The target is a DUF1330 domain-containing protein from Vibrio aestuarianus, or possibly one domain of it: MYEFLVGLEVSNDEVYSDYRSAMKPILKSFGGSFGFDFVVSEVLLSEVDDPINRVFTIRFPSQTAAEAFFSDSEYLKIKAQYFDASVSHTTIISSYEKAT

The starting binder is a nanobody of 125 residues: QVQLVESGGGSVQAGGSLRLSCAASGKTDSIKTFGWFRQAPGKEREGVAALWTKSGKTYYADSVKGRFTVSLDNAKNTVYLQMNSLKPEDTALYYCAALKANFLNGLIPFLYDYWGQGTQVTVSA

This is the structural model for those sequences.
């Protein structure tokens, strides 16, 4: 499995919720899923200056599956419509191979 | 809406040095990570180095660590790759890439939003 640990600054919770609802069926069609998903109450230490109020893991069967998802034309439409309008900062904290 | 232009490629003997430049233009204020990638003939594109624009923190592939240095001139919106102690295995087409997100291990190419057309580096034995 290939996994990303991601921190976001969500600026519009309702639009971001619409993003999650729209992207989940496409994510699933590439074999992807979320692992952890947290609302952040307080950042005590960060390597980046940008705010983070949401942290999650997103995982795929392989790096190839992740690449296919993030380049998918339907996903990119959903990203442009909802994600880009609701997320002011993105931080990809880490990416790694994960044992199944 | 971001354009990246690499320069500084060329031919050099093993043990030599080159400095690559990547001039960024357009809406560059949204860029949070720059990356250098390379692709040798018959190989997949691989990450070489990455830099966070705000902190100036850097990340290197193990194969180039200690030999290559990435840097940013904010005033010129130009990213540099200083390549020292070059080896024949460093021969590749080198690409500059940019991303609108922070990417702490920024060596994964498919996550990058913008790409240059590349500059050739050839290292002879």
């Amino acid at each position: 499995m290939y996994e990303f640990l991601v921190g976001l600054e969500v600026s519009n919770d309702e639009v971001y919720s619409d993003y999650r609802s729209a992207m989940k069926p496409i994510l699933k069609s590439f074999g992807g899923s979320f692992g952890f998903d947290f609302v952040v109450s307080e950042v005590l230490l960060s390597e980046v200056d940008d705010p983070i109020n949401r942290v999650f893991t997103i995982r795929f069967p392989s790096q190839t599956a992740a690449e296919a998802f993030f380049s998918d034309s339907e996903y990119l439409k959903i990203k442009a419509q909802y994600f880009d309008a609701s997320v002011s900062h993105t931080t990809i904290i880490s990416s790694y191979e994960k044992a199944t | 809406q971001v354009q990246l232009v690499e320069s500084g490629g060329g031919s050099v003997q093993a043990g030599g040095s080159l400095r690559l430049s990547c001039a960024a233009s357009g809406k560059t204020d949204s860029i949070k990570t720059f990356g250098w990638f390379r692709q040798a003939p018959g190989k997949e594109r691989e990450g070489v180095a990455a830099l966070w624009t705000k902190s100036g923190k850097t990340y290197y592939a193990d194969s180039v660590k200690g030999r290559f240095t990435v840097s940013l001139d904010n005033a010129k919106n130009t990213v540099y790759l200083q390549m020292n102690s070059l080896k024949p295995e460093d021969t590749a087409l080198y690409y500059c890439a940019a991303l609108k997100a922070n990417f702490l291990n920024g060596l994964i190419p498919f996550l990058y939003d913008y790409w240059g057309q590349g500059t050739q580096v050839t290292v002879s034995a």

Residues are numbered sequentially along each chain, not by an antibody convention. All structures here are computed, and the effect of each edit is inferred from a predicted interface rather than measured.

The site has three parts. In the middle, the target's strand residues T90 and I92 form backbone hydrogen bonds with the binder's CDR3 at N102 and L104. On one side, the target's acidic loop residues E47, D49 and D50 form salt bridges with the binder's K57 and K54 in CDR2 and K32 in CDR1, respectively. On the other side, the target's F4 joins its helix residues A66, E67 and F70 in a largely nonpolar patch. The binder's F110 lies there, with its L111 against the target's F4 and its I108 against the target's Y2.

The first round, K32T/N102Y, gives a large predicted loss. Threonine at binder position 32 gives up the lysine's salt bridge to the target's D50 and its hydrogen bond to H89. Tyrosine at 102 keeps the backbone pairing and a hydrogen bond to D50, but loses the one to the target's T91. Either edit could be responsible.

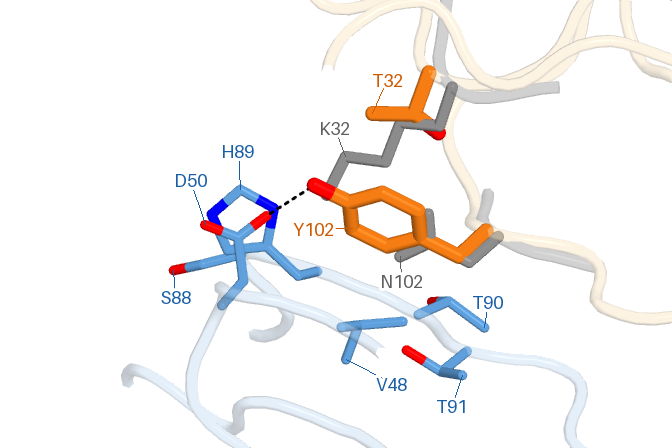
K32T/N102Y beside the target's D50, H89 and T91, with old side chains in gray, new ones in orange and target residues in blue. Dashes in these pictures mark polar contacts in a single prediction; the discussion ignores those that don't recur across predictions.

With K54N/N102E, predicted affinity falls sharply. The binder's K54 pairs with the target's D49, which asparagine only grazes. Glutamate at 102 loses the side-chain hydrogen bonds and brings a negative charge up to the target's D50. Both edits plausibly make the binder a poorer match for the acidic loop.

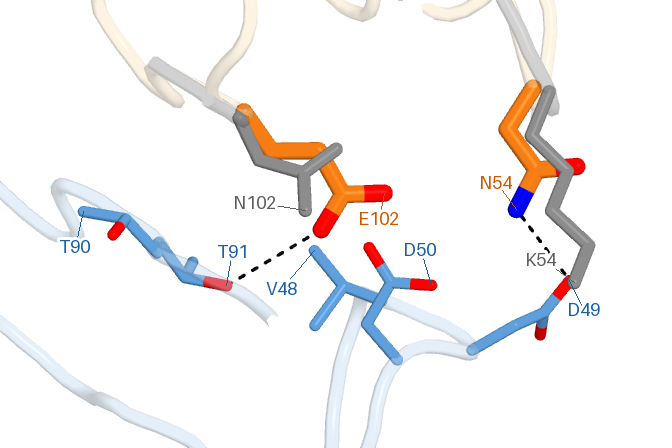
K54N/N102E with the target's D49, D50 and T91.

N102G/F103Q also brings a large predicted loss. Glycine preserves the backbone pairing, but has no side chain to reach the target's V48, D50 or T91. Glutamine at 103 still rests on the target's I92, though it is a more polar partner than phenylalanine. The binder's W52 and I108 also lose contact with the target's E47 and Y2, respectively.

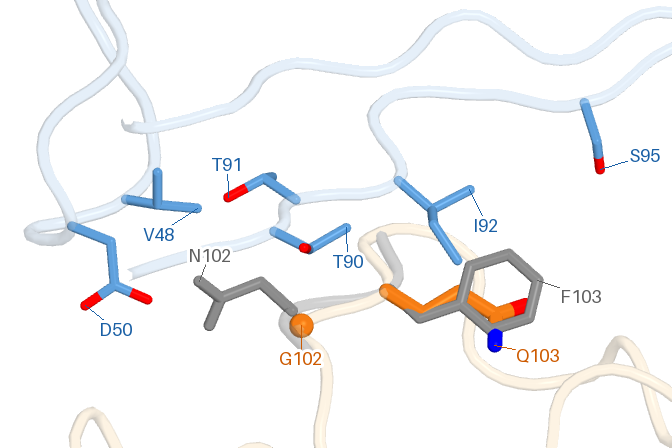
N102G/F103Q with the target's V48, D50, T91 and I92.

F34M/K100R yields a predicted gain and becomes the best design so far. Binder position 34, in CDR1, has no lasting contact with the target as either residue. In CDR3, arginine at 100 comes near the target's K79, another positive charge, where the lysine made no consistent contact. These contacts do not explain the gain.

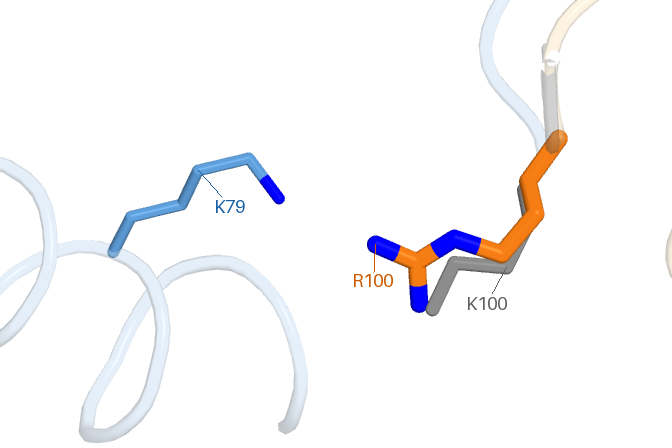
K100R with the target's K79.

D29S leaves predicted affinity essentially unchanged and is not kept. Neither aspartate nor serine at this CDR1 position engages the target, so removing the charge appears to matter little.

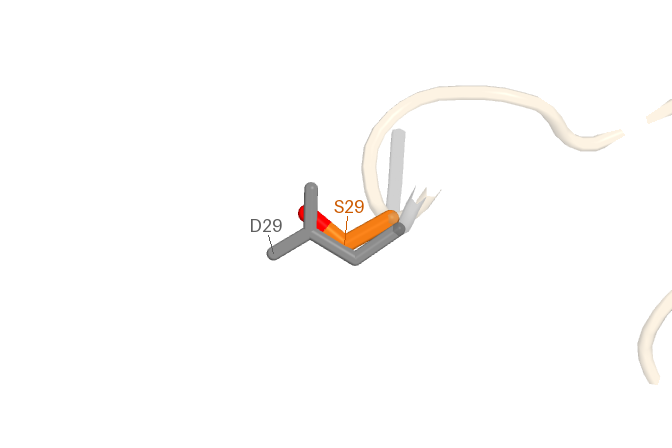
D29S, with no target residue near enough to be drawn.

N102A, made alone, causes a large predicted loss. Alanine retains the backbone bonds to the target's T90 and I92 and still touches T91. It gives up the asparagine's contact with V48 and its hydrogen bonds to D50 and T91. Strand pairing is evidently not enough: the small amide seems valuable because it ties the target's loop and strand to the same point on CDR3.

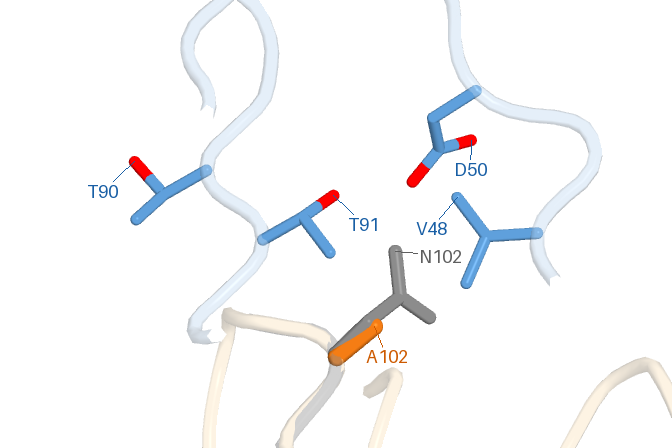
N102A with the target's V48, D50 and T91.

Predicted affinity drops steeply with L104F/L111Y. Phenylalanine at binder position 104 keeps the backbone bond to the target's I92 and the contact with I93, and also meets E47. Tyrosine at 111 extends from the target's F4 to F70 and I92. The added contacts do not account for a loss, although one or both rings may be too bulky to replace leucine comfortably.

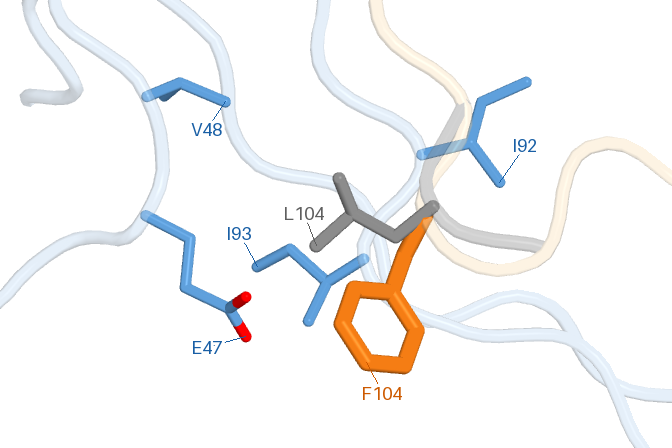
L104F with the target's E47, I92 and I93.

The next round, K57R/F110Y, produces a predicted gain, and both edits are carried forward. Arginine at binder position 57 maintains the salt bridge to the target's E47. Tyrosine at 110 keeps a ring against the target's F4, A66, E67 and F70, and adds a hydrogen bond to Q63. The binder's R100 also finds a salt bridge with the target's D84. Any of these could contribute.

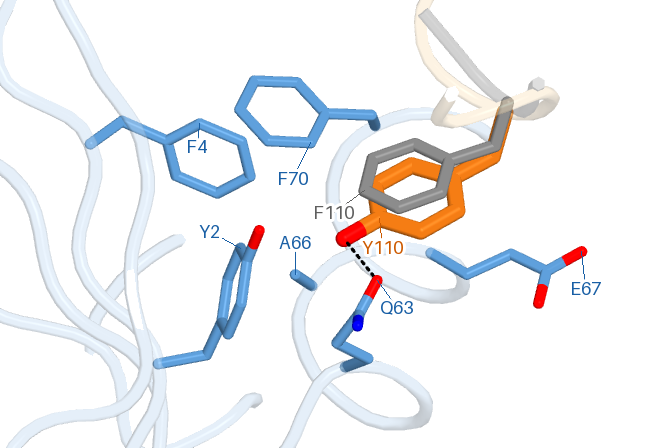
F110Y with the target's F4, Q63, A66, E67 and F70.

Y110H results in a large predicted loss. Histidine touches and hydrogen-bonds to the target's E67, but leaves F4, A66 and F70 and drops the bond to Q63. Elsewhere, the binder's N105 gains a hydrogen bond to the backbone of the target's S95, while the R100 salt bridge disappears. The smaller, more polar ring probably cannot cover the hydrophobic patch.

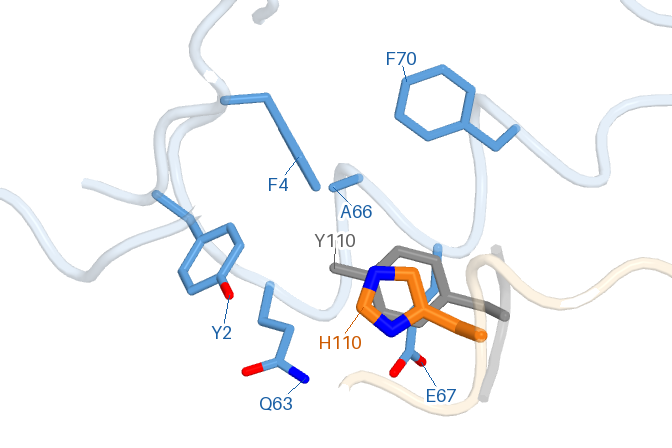
Y110H with the target's F4, A66, E67 and F70.

With W52L, predicted affinity increases, making this the best design so far. By now the CDR2 tryptophan only brushes the target's E47, and leucine makes similarly faint contact with V48. The binder's R57, however, now lies against E47 as well as pairing with its charge. Removing the bulky ring may give the arginine room to settle.

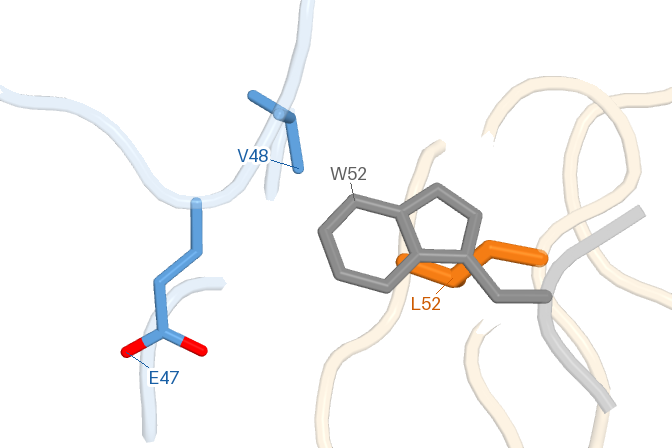
W52L with the target's E47 and V48.

A large predicted loss follows Y110R/L111V. Arginine at binder position 110 forms a salt bridge with the target's E67 and touches Q63, but abandons F4, A66 and F70. The shorter valine at 111 hardly reaches the target's F4 and I92, whereas leucine sits against F4 and F70. A new ion pair seems poor compensation for the lost nonpolar contact.

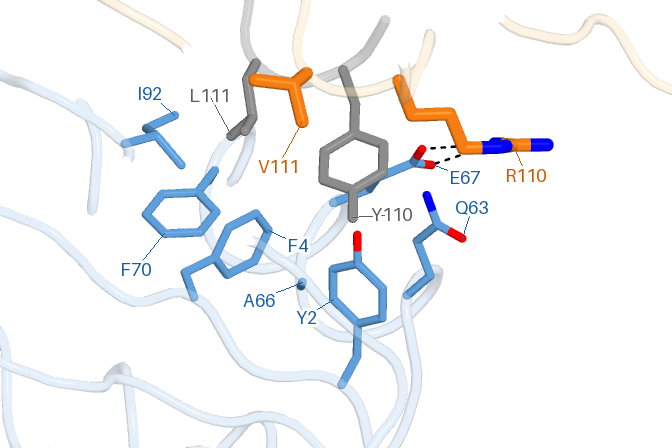
Y110R/L111V with the target's F4, Q63, E67 and F70.

L104G/Y110G decreases predicted affinity greatly. Glycine at binder position 104 loses the contact with the target's E47 and even the backbone bond to I92. Glycine at 110 leaves the patch nearly bare, although the binder's I108 now reaches the target's Q63 and E67. Lost packing and a more flexible CDR3 are both plausible causes.

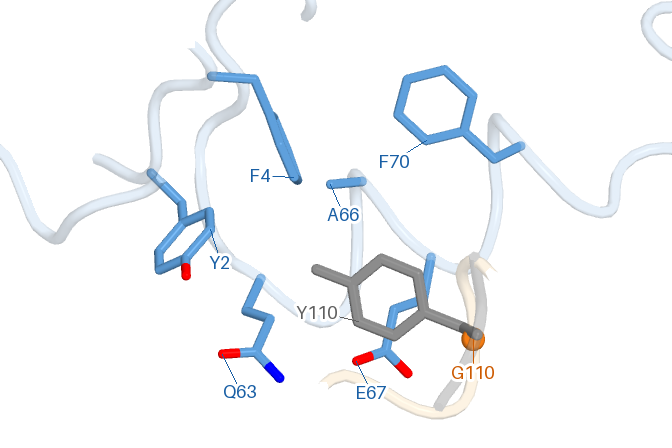
Y110G with the target's F4, A66, E67 and F70.

Y110I makes no appreciable difference to predicted affinity, and tyrosine stays. Isoleucine covers the target's F4, Q63, A66, E67 and F70 without the hydrogen bond to Q63. Meanwhile the binder's I108 gains contact with F4, its L111 with I92, and its K54 regains the salt bridge to D49. Set beside histidine, this suggests that position 110 needs hydrophobic bulk more than an aromatic ring or a hydroxyl.

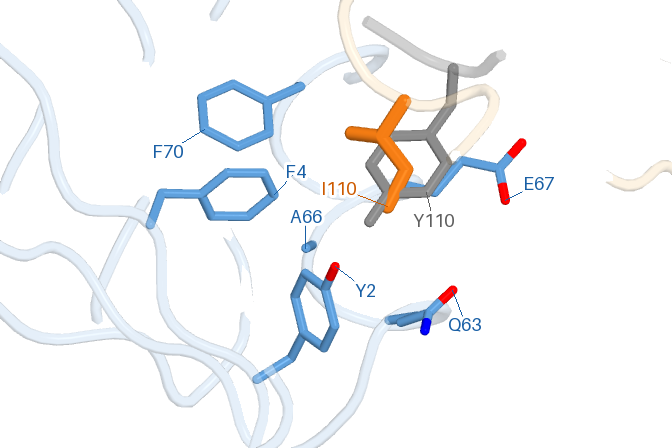
Y110I with the target's F4, Q63, A66, E67 and F70.

For N102H/I108N, the predicted loss is large. Histidine at binder position 102 hydrogen-bonds to the target's D50 but not to T91, as tyrosine did. Asparagine at 108 exchanges nonpolar contact with the target's Y2 for a hydrogen bond. The binder's Y110 also loses its hold on the target's Q63 and F70, so the damage may lie at either end of the site.

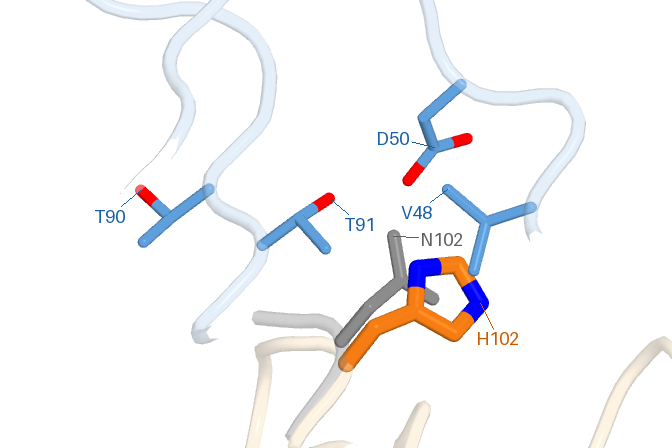
N102H with the target's V48, D50 and T91.

R100P/L111K lowers predicted affinity. Proline at binder position 100 removes the charge near the target's K79, but makes no lasting contact and restricts the CDR3 backbone. Lysine at 111 still lies along the target's F4 and F70, while the neighboring binder residue Y110 slips off F70. A charged group beside these rings may be costly, though the proline could equally be the cause.

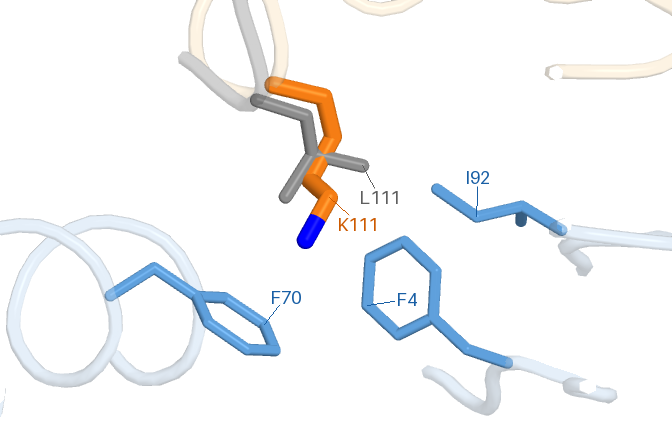
L111K with the target's F4, F70 and I92.

Predicted affinity holds about level with R57H/F103M, which is not adopted. Histidine at binder position 57 scarcely meets the target's E47, giving up the arginine's salt bridge and its hydrogen bond to that residue's backbone. Methionine at 103 takes over the phenylalanine's contact with the target's I92. Unless the edits offset each other, neither the ion pair nor the ring is essential.

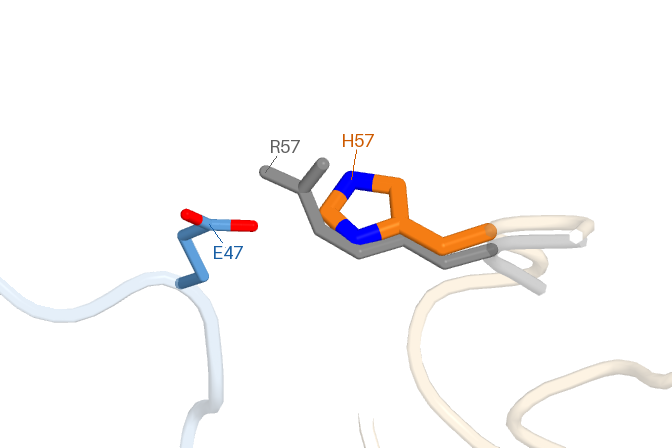
R57H with the target's E47.

N102D/I108F leads to a large predicted loss. Aspartate has nearly the shape of asparagine, but places a negative charge beside the target's D50 and hydrogen-bonds to H89 instead of D50 and T91. The binder's K32 loses its salt bridge to D50 too. Phenylalanine at 108 stays against the target's Y2, while the binder's Y110 parts from Q63 and F70. Charge repulsion is a likely contributor, though this pair does not isolate it.

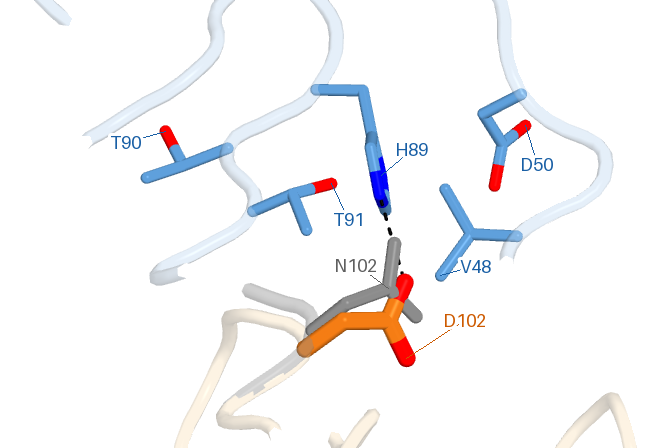
N102D with the target's D50, H89 and T91.

M34F/R100K, which restores the starting residues at both positions, gives no clear predicted change and is not kept. Neither restored residue engages the target consistently, and the binder's positive charge no longer sits near the target's K79. The earlier gain from this pair therefore appears to depend on the rest of the design.

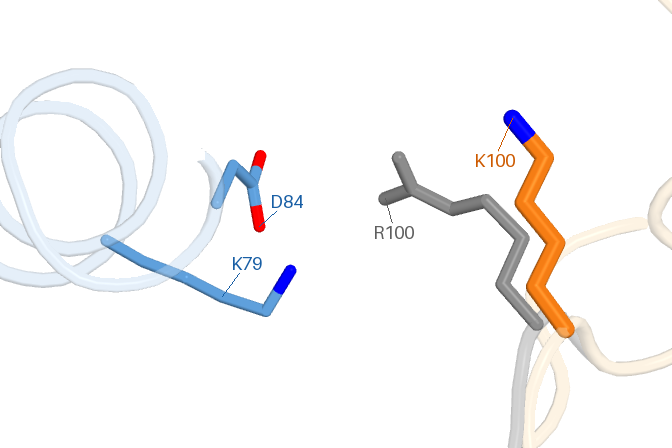
R100K with the target's K79 and D84.

With F103V/I108L, predicted affinity decreases sharply. Valine at binder position 103 still touches the target's I92, and leucine at 108 still touches Y2. However, the binder's Y110 loses its bond to the target's Q63, and its L111 shifts from F4 toward I92. Even conservative changes in hydrophobic shape may alter how CDR3 sits.

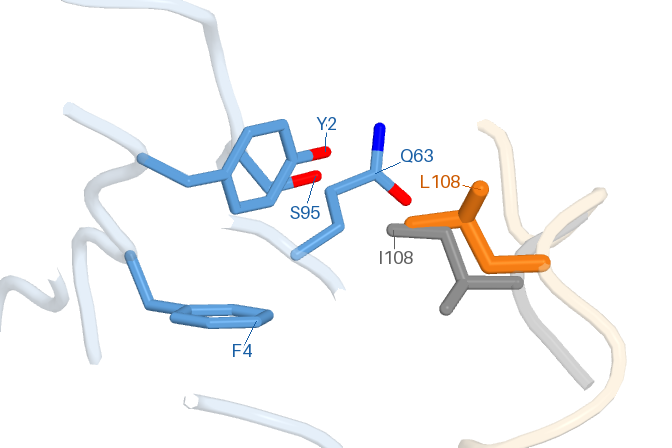
I108L with the target's Y2, F4 and Q63.

The best design overall carries F34M/W52L/K57R/K100R/F110Y. It shows a large predicted gain over the start, and its interface is modelled with confidence.

Its sequence is: QVQLVESGGGSVQAGGSLRLSCAASGKTDSIKTMGWFRQAPGKEREGVAALLTKSGRTYYADSVKGRFTVSLDNAKNTVYLQMNSLKPEDTALYYCAALRANFLNGLIPYLYDYWGQGTQVTVSA

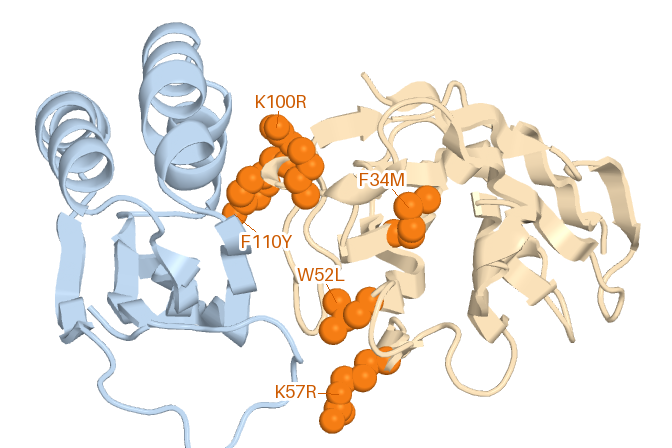
The final complex, with the target in pale blue, the binder in pale orange and side chains that differ from the start as orange spheres.

The predictions favor a binder whose CDR3 pairs with the target's strand at T90 and I92, with asparagine at binder position 102 bridging D50 and T91. Every replacement there loses the bond to T91 and accompanies a large predicted loss, although only alanine is tested alone. They also favor a substantial hydrophobic side chain at binder position 110, such as tyrosine, phenylalanine or isoleucine, over the target's F4, A66 and F70. Leucines at binder positions 104 and 111, isoleucine at 108 and phenylalanine or methionine at 103 are the safest supporting choices, on the evidence of paired edits.

Facing the target's acidic loop, the predictions favor leucine over tryptophan at binder position 52 and support keeping K32 and K54, with the same caution about paired edits. Binder positions 29, 34, 57 and 100 appear more forgiving. They argue against a negative charge beside the target's D50, and against trading coverage of its hydrophobic patch for a hydrogen bond or salt bridge to E67.